Interviewer: The target is a glycosyl transferase family 1 domain-containing protein from Thermodesulfobacteriota.

Target sequence: MLVGALGNIRPAKGYDSLLKAARIVVDNYPNTYFAVAGEGKGEIFEKLVDLKQELGLNNNFFFIGHHSNPAKFLNNLDIFVLSSLSEGFSISTIEAMASSLPIVATKCGGPEEIISDDIDGVLAGAGNPRDIADAIMMLLASAELRGQIAKNASLTANAKFSNQAMIGNYSTLYTSFEDRFRRWRWS

Starting nanobody: QVKLEESGGGLVQAGGSLRLSCAASGSISDIYVMGWFRQAPGKEREFVADIYLVLNIIYYADSVKGRFTIYRDNYKNTVYLQMNSLKPEDTAVYYCNARDNATEKHYWGQGTQVTVSS

The two are predicted to dock like this:
């Protein structure tokens, strides 16, 4: 199972909380992998790399850097996570919903205005690694719940953002969802 | 440390094909992505393709998408770049690259010349 986050590495993205949550998740689900797609540099990034090693996550957690095709990254995920401490209008959350992904997002200013908790995503406390981990593990434990949340997320994105270019290709979104749903039933 | 050995470069006519190989050796247990960059004379080194070995994700530069294919063989430490429909603008030195997940350190091969004649 692949859990992913999208966005450049900054303190407000809360990737330290995500790393700590990943340690809890991997303790209970050792075949879970995490990827962060976004540019990282300098002292902030170096501290996160050090924390990843300190937590023993070098086999399960990957900072993959920036790539120009976020849709390609999202289509490889099983679960999307937003771990931000502070977020305005979250484009990456909407992109993930439009990709029919089950979502975990922190209550950090933006996501709670988009997501109806336990319906089209799972809301978690910002800066709370245990709460983030529990939300991820709830989705890992139930293919049915992942399927329901992913479908509802796509409907929400369509209803609110149907005029945006990222949402205009619904045939691609349905194909990606069906492929992920088959993988979940086989694992 | 990590050693990267490229092979497979050469001279080819436009429209032709080449296959590059990159073999990794040494302390490779933390290598999580391998890929290819290229540098034409007078230009900066540019991304071509990579493959994420654990995550199984593949990326291509737009200029090569549909013509180049990156792949690895059966868990050997070798990554290939199949280059089809080659154009004169593909002429460059091609470098293998690998990243270490524990340190985020990059390793580079020595490069292999690809020359595409019109």
């Amino acid at each position: 199972m692949l859990v992913g986050a999208l966005g450049n590495i900054r303190p407000a993205k809360g990737y330290d909380s995500l790393l700590k949550a990943a340690r809890i998740v991997v303790d209970n689900y050792p075949n879970t992998y995490f990827a962060v797609a976004g540019e990282g540099k300098g002292e902030i990034f170096e501290k996160l790399v050090d924390l990843k090693q300190e937590l023993g996550l070098n086999n399960n957690f990957f900072f993959i850097g920036h790539h120009s095709n976020p849709a390609k990254f999202l289509n490889n995920l099983d679960i999307f996570v937003l771990s931000s401490l502070s977020e305005g209008f979250s484009i990456s959350t909407i992109e993930a919903m439009a990709s029919s992904l089950p979502i975990v997002a922190t209550k950090c200013g933006g996501p709670e205005e988009i997501i109806s908790d336990d319906i089209d995503g799972v809301l978690a406390g910002a800066g709370n690694p245990r709460d983030i981990a529990d939300a991820i593990m709830m989705l890992l434990a139930s293919a049915e719940l992942r399927g329901q949340i992913a479908k509802n997320a796509s409907l929400t994105a369509n209803a609110k953002f149907s005029n945006q270019a990222m949402i205009g290709n619904y045939s691609t979104l349905y194909t990606s969802f069906e492929d992920r749903f088959r993988r979940w039933r086989w694992s | 440390q990590v050693k990267l050995e490229e092979s497979g470069g050469g001279l080819v006519q436009a429209g032709g094909s080449l296959r590059l190989s990159c073999a990794a050796s040494g302390s490779i247990s933390d290598i999580y992505v391998m890929g290819w960059f290229r540098q034409a004379p007078g230009k900066e080194r540019e991304f071509v393709a990579d493959i994420y070995l654990v995550l199984n994700i593949i990326y291509y530069a737009d200029s090569v998408k549909g013509r180049f294919t990156i792949y690895r063989d059966n868990y050997k430490n070798t990554v290939y770049l199949q280059m089809n429909s080659l154009k004169p603008e593909d002429t460059a030195v091609y470098y293998c690259n690998a990243r270490d997940n524990a340190t985020e350190k990059h390793y580079w091969g020595q490069g292999t010349q690809v020359t595409v004649s019109s």

All structures and outcomes here are computed predictions, untested by experiment.

The first trial makes N101Y+E104L in the binder's CDR3. What do the original residues touch, and what happens?

Designer: N101 hydrogen-bonds to target K52 and the backbone of N58 and F61, and rests against F62. E104 lies against target F45 and V49 and forms a salt bridge with K52. The predicted effect is strongly negative. No reliable binding arrangement emerges, plausibly because the replacements cannot reproduce those polar links.

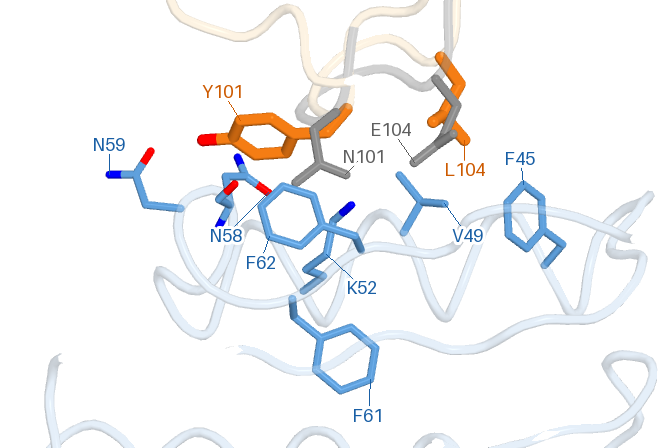
N101Y+E104L overlaid on the earlier pose, with old side chains gray, new ones orange, and target residues including F45, K52 and F62 blue. These views use one predicted model apiece and draw its polar contacts as dashes; a bond that most other predictions lack is treated as absent in the text.

Interviewer: What about Y32F+E104Q on the starting design?

Designer: Y32, in CDR1, touches target F62 and hydrogen-bonds to the F63 backbone, while E104 has its salt bridge. The predicted effect is positive, making this the running best. Q104 stays against target F45 and V49, so the salt bridge appears dispensable. Binder F32 has no steady contact, but binder I31 and Y52 now reach target F62, which may offset the lost bonds.

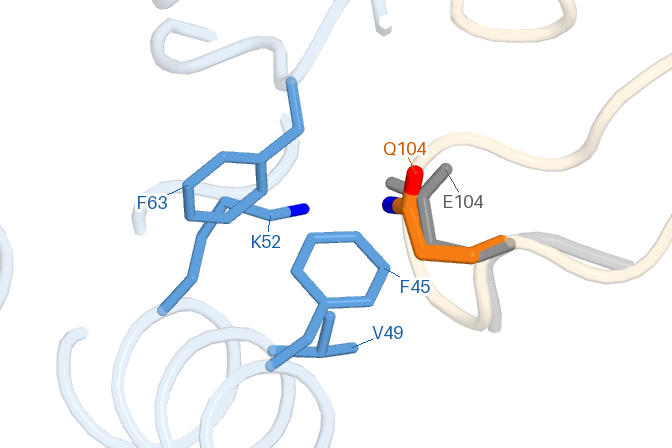
E104Q beside target F45, V49 and K52.

Interviewer: With those carried forward, how does Y52V+Q104F fare?

Designer: Y52, in CDR2, contacts target F62 and I64 and hydrogen-bonds to the I64 backbone. Q104 meets the target helix bearing F45 and V49. The pair has a large negative predicted effect and cannot be placed confidently. Lost tyrosine contacts or crowding at the helix could be responsible.

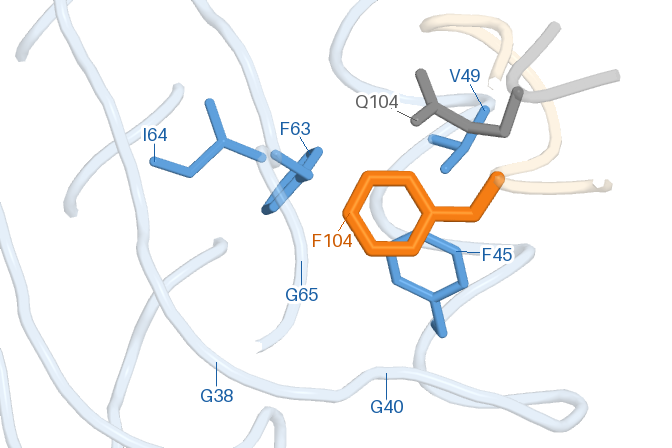
Q104F near target F45, V49 and F63.

Interviewer: And Y59M+N101L?

Designer: Y59, in CDR2, leans on target I64, H67 and F73, while N101 bonds to target K52, N58 and F61. The predicted effect is sharply negative, with no dependable pose. Leucine is close to asparagine in size but its side chain cannot hydrogen-bond, a likely cost, although losing the tyrosine ring may matter too.

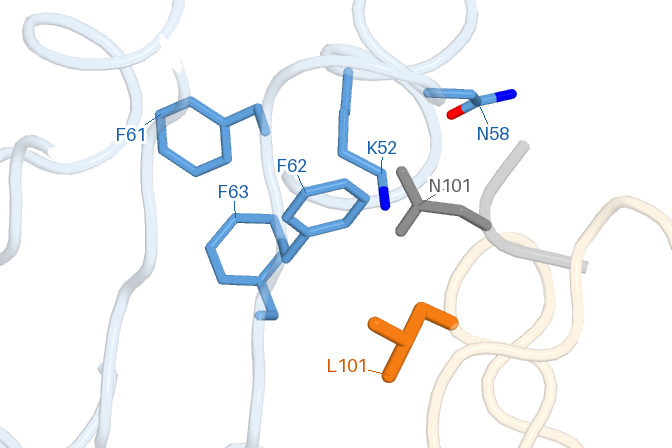
N101L among target K52, N58, F61 and F62.

Interviewer: What does I31N+Y52V do?

Designer: I31, in CDR1, touches target N58, N59 and F62, and Y52 sits on target F62 and I64. The predicted effect is about neutral, so the running best stands. N31 hydrogen-bonds to target N59 and still meets F62, while V52 keeps contact with target I64. Valine's tolerance here points to Q104F as the earlier problem, unless N31 is compensating.

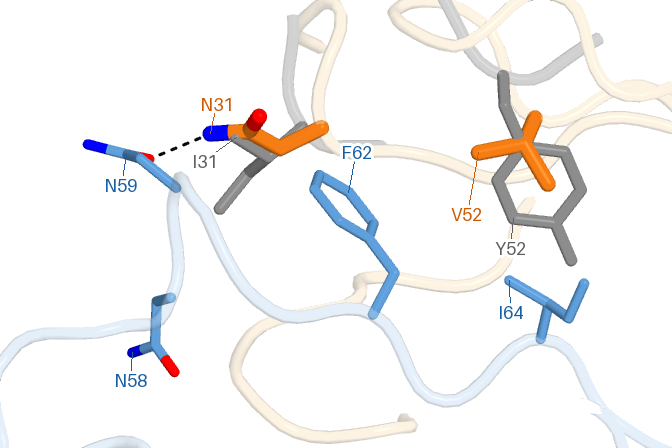
I31N+Y52V with target N58, N59, F62 and I64.

Interviewer: How about I31L+I57M?

Designer: I31 spans target N58, N59 and F62, and I57, in CDR2, touches target N76 on a helix. The predicted effect is again neutral, and neither mutation is kept. L31 retains only target N59, and M57 still reaches N76. Both sites seem to allow some change in hydrophobic shape here.

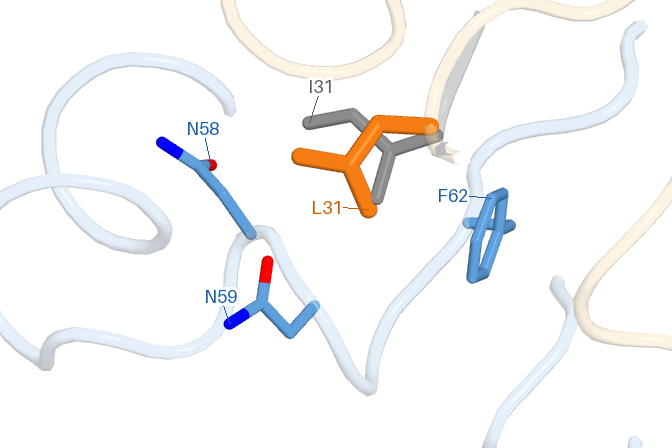
I31L beside target N58, N59 and F62.

Interviewer: What happens with T103V+Q104I in CDR3?

Designer: T103 only grazes target V49, whereas Q104 rests on F45 and V49. A strongly negative predicted effect follows, and the binder's placement becomes uncertain. Every trial putting a hydrophobic residue at 104 has fared poorly, suggesting a preference for a long polar side chain, though each includes a second mutation.

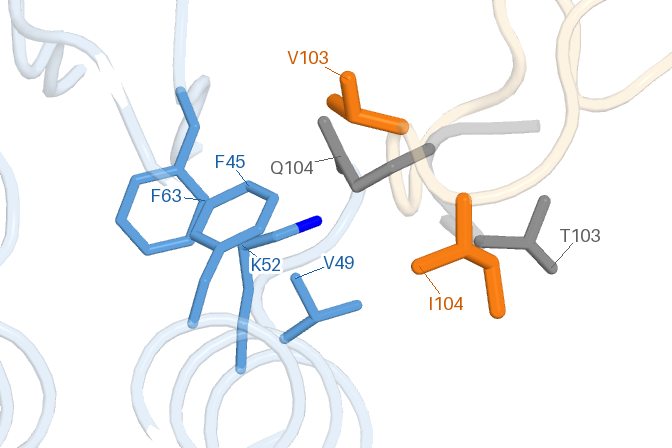
T103V+Q104I overlaid on the earlier pose near target F45, V49 and K52.

Interviewer: And I31A+N101W?

Designer: Both original residues touch target F62, and N101 also bonds to the target backbone at N58 and F61. The predicted effect is heavily negative. No convincing pose remains. Tryptophan is probably too bulky for the asparagine's niche, and alanine offers less surface for packing.

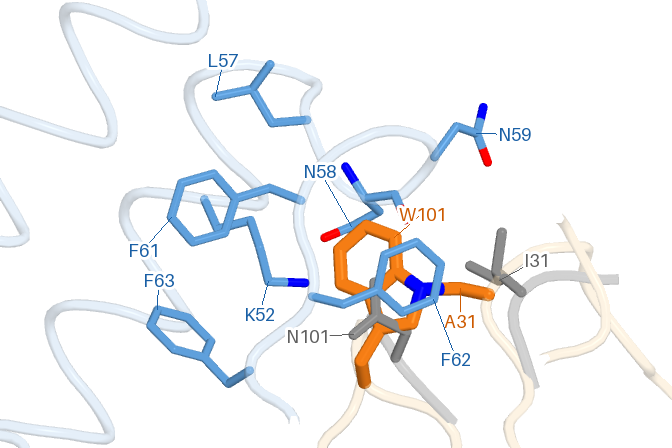
I31A+N101W overlaid on the earlier pose near target N58, F61 and F62.

Interviewer: What comes of L55R+T103R?

Designer: L55, in CDR2, lies on the target's strand residues Y33 and F62, and T103 brushes target V49. Here the predicted effect is very negative, without a trustworthy pose. A charged arginine may be costly to bury on that aromatic patch, but the two mutations cannot be separated.

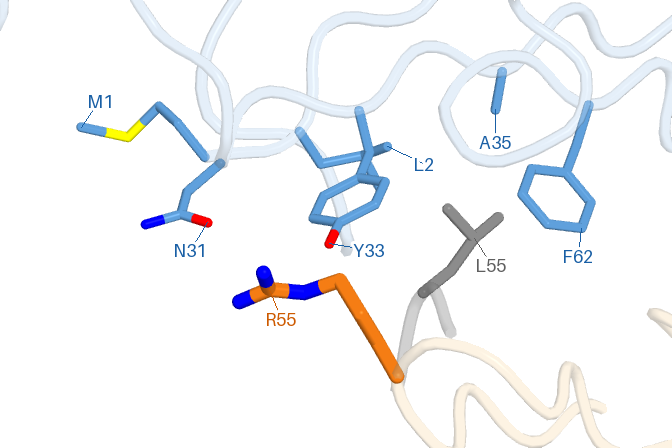
L55R overlaid on the earlier pose near target L2, Y33 and F62.

Interviewer: How does L55M+A102L turn out?

Designer: L55 contacts target Y33 and F62, and A102, in CDR3, touches the target's loop residue N58. The predicted effect is strongly negative. The binder shifts, with M55 reaching target L2, A35, F62 and I64, and L102 meeting Q53. The new side chains may push it out of a better fit despite their added contacts.

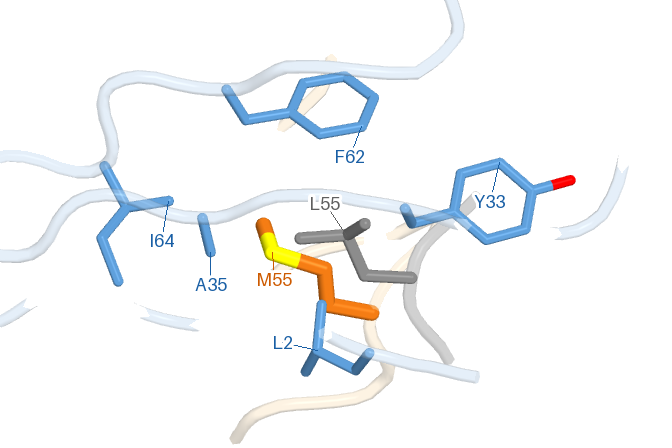
L55M among target L2, Y33, A35, F62 and I64.

Interviewer: What about V54Y+L55Y?

Designer: Both CDR2 residues sit against target Y33 and F62. Replacing them has a large negative predicted effect. The tyrosines keep those partners, and Y55 adds target L2. Elsewhere, binder I31 and Y52 lose target F62, while binder R99 and N101 gain hydrogen bonds. These mixed changes do not explain so large a drop.

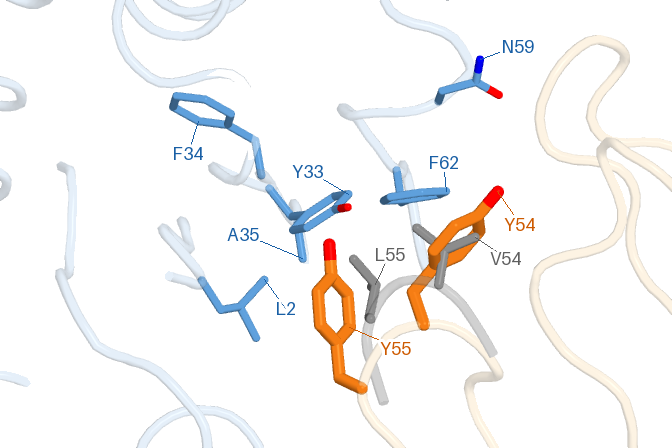
V54Y+L55Y beside target L2, Y33 and F62.

Interviewer: And Y52G+N101I?

Designer: Both original residues hydrogen-bond to the target backbone, Y52 at I64 and N101 at N58 and F61. The predicted effect is severely negative, leaving no reliable pose. Glycine removes a packing side chain and isoleucine removes an amide. Every N101 replacement has accompanied a large loss, which suggests the asparagine is an anchor.

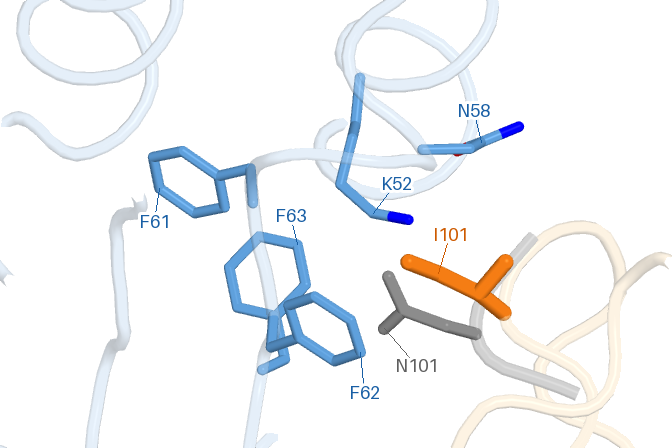
N101I overlaid on the earlier pose near target K52, N58 and F61.

Interviewer: What does V54I+A102Y give?

Designer: V54 touches target Y33 and F62, and A102 touches target N58. The predicted effect is strongly negative, and the binder has no well-defined placement. Together with the A102L trial, this hints at limited room around binder position 102, though V54I may contribute.

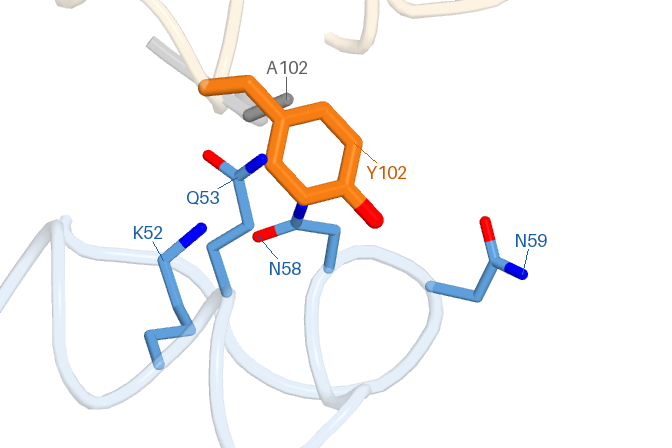
A102Y overlaid on the earlier pose near target K52, Q53 and N58.

Interviewer: How about I28T+N56G?

Designer: Neither I28 in CDR1 nor N56 in CDR2 touches the target consistently. The predicted effect is positive, and this becomes the running best. The new residues make no steady contact either, but binder F32 now meets target F62 and I64, and binder Y52 hydrogen-bonds to target H67, while some other packing on target F62 and Y33 disappears. The benefit may be indirect, through loop shape, since glycine permits unusual backbone turns.

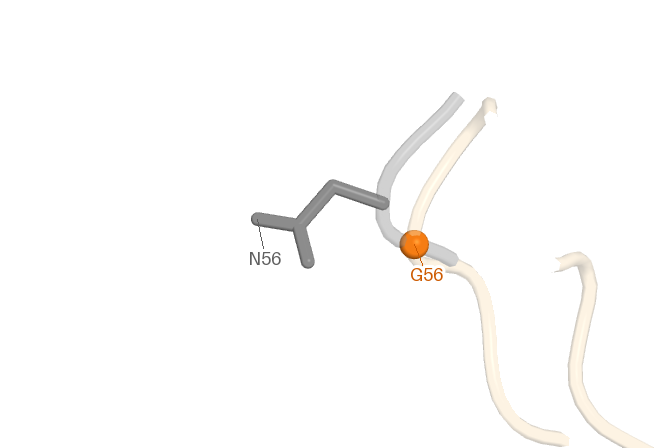
N56G, with no target residue close enough to be drawn.

Interviewer: Building on that design, what does Y52F+L53F do?

Designer: Y52 lies against target I64 and H67, hydrogen-bonding to H67 and the I64 backbone. Its CDR2 neighbor L53 has no lasting target contact. The pair has a positive predicted effect and joins the running best. F52 keeps both packing partners without the hydrogen bonds, and F53 makes no steady contact. The ring seems sufficient at 52, but the contacts do not reveal which mutation brings the gain.

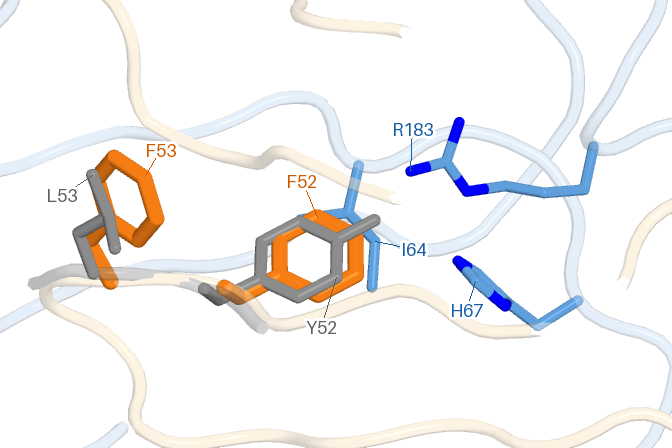
Y52F+L53F with target I64, H67 and R183.

Interviewer: From there, what about Y59P+A102L?

Designer: Y59 now rests on target H67 and K72, while A102 skims target V49, K52, Q53 and N58. The predicted effect is sharply negative. The pose moves, P59 hardly reaches target H67, and L102 contacts Q53 and N58, bonding to the latter through its backbone. Binder F32 loses target I64, and binder F52 loses H67. Proline may distort the backbone, and both trials containing A102L shift the binder, consistent with crowding.

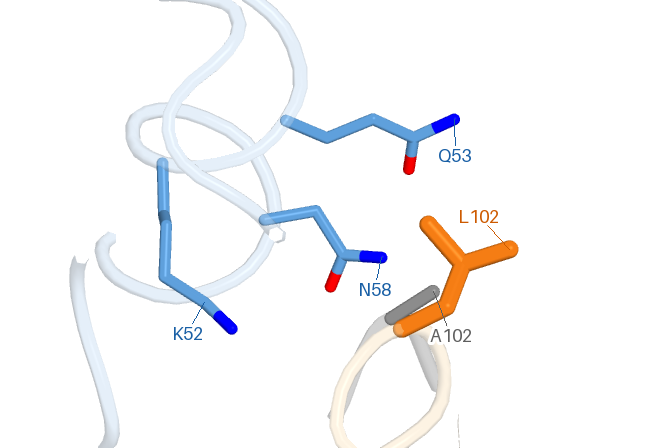
A102L beside target K52, Q53 and N58.

Interviewer: How does I57Q+N97D fare?

Designer: I57 sits against target F73 and N76, and N97, in CDR3, has no steady target partner. The result is a large negative predicted effect. Q57 touches target N76 and bonds to its backbone but loses F73, while D97 remains without steady contact. Lost hydrophobic packing could be the cause, as could a new charge unsettling CDR3.

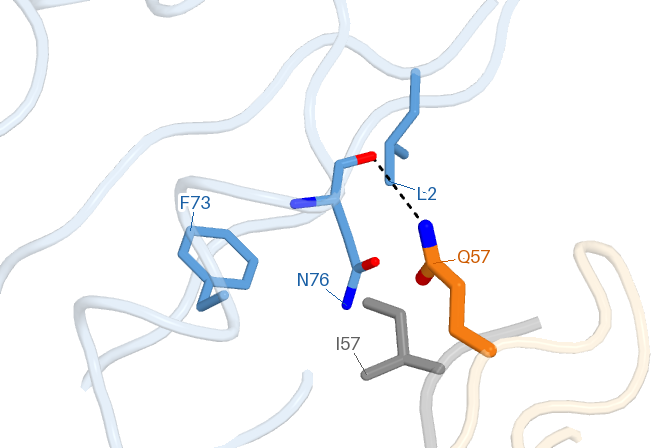
I57Q near target L2, F73 and N76.

Interviewer: And I57L+A102S?

Designer: I57 again starts on target F73 and N76, with A102 lightly touching the area around target Q53 and N58. The predicted effect is negative, though less severe, and neither mutation is kept. L57 holds only target N76, S102 makes glancing contacts, and binder F32 loses target I64. Isoleucine's shape may suit target F73 better in this design, whereas the neutral I57M trial had no such contact to lose.

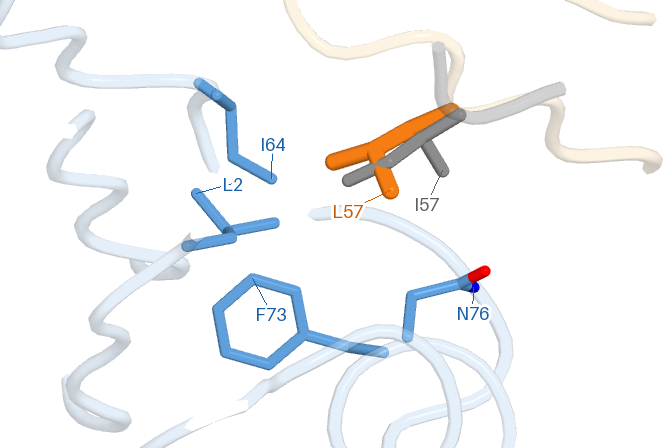
I57L near target I64, F73 and N76.

Interviewer: Which design is best overall?

Designer: The one carrying I28T+Y32F+Y52F+L53F+N56G+E104Q. It is predicted to be far better than the start, with a confidently modelled interface.

Final sequence: QVKLEESGGGLVQAGGSLRLSCAASGSTSDIFVMGWFRQAPGKEREFVADIFFVLGIIYYADSVKGRFTIYRDNYKNTVYLQMNSLKPEDTAVYYCNARDNATQKHYWGQGTQVTVSS

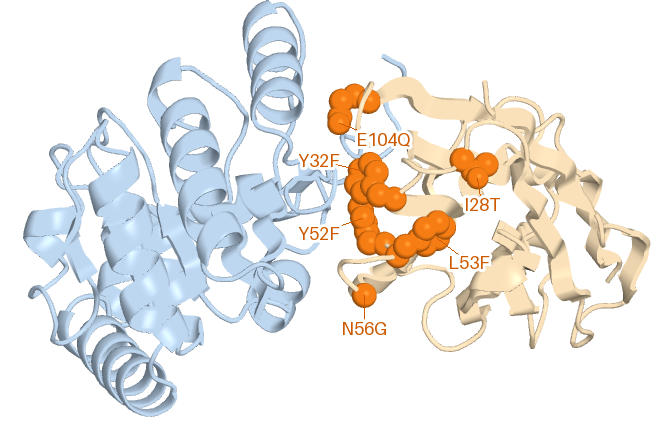
The whole final complex, with the target pale blue, the binder pale orange and side chains that differ from the start as orange spheres.

Interviewer: What does this target want from a binder?

Designer: The predictions favor hydrophobic cover around target F62 and I64. Binder F32 spans both, F52 meets target I64 and H67, and the aliphatic V54 and L55 lie on target F62, with V54 also reaching Y33. Alongside, they favor isoleucine at binder 57 against target F73 and N76, and tyrosine at 59 against target H67 and K72.

In CDR3, they favor polar side chains: R99 bonding to the target's I64 backbone, N101 bonding to target K52 and the N58 and F61 backbone, and Q104 lying along target F45 and V49. Binder position 102 seems best kept small. Binder T28, F53 and G56 accompany gains without steady contacts, so supporting loop positions deserve attention too.

The predictions disfavor hydrophobic replacements at binder 101 and 104, bulk at 54 and 102, arginine, methionine or tyrosine at 55, glutamine at 57, and losing the ring at 59. Because every trial pairs two mutations, each of these single-position preferences remains an inference.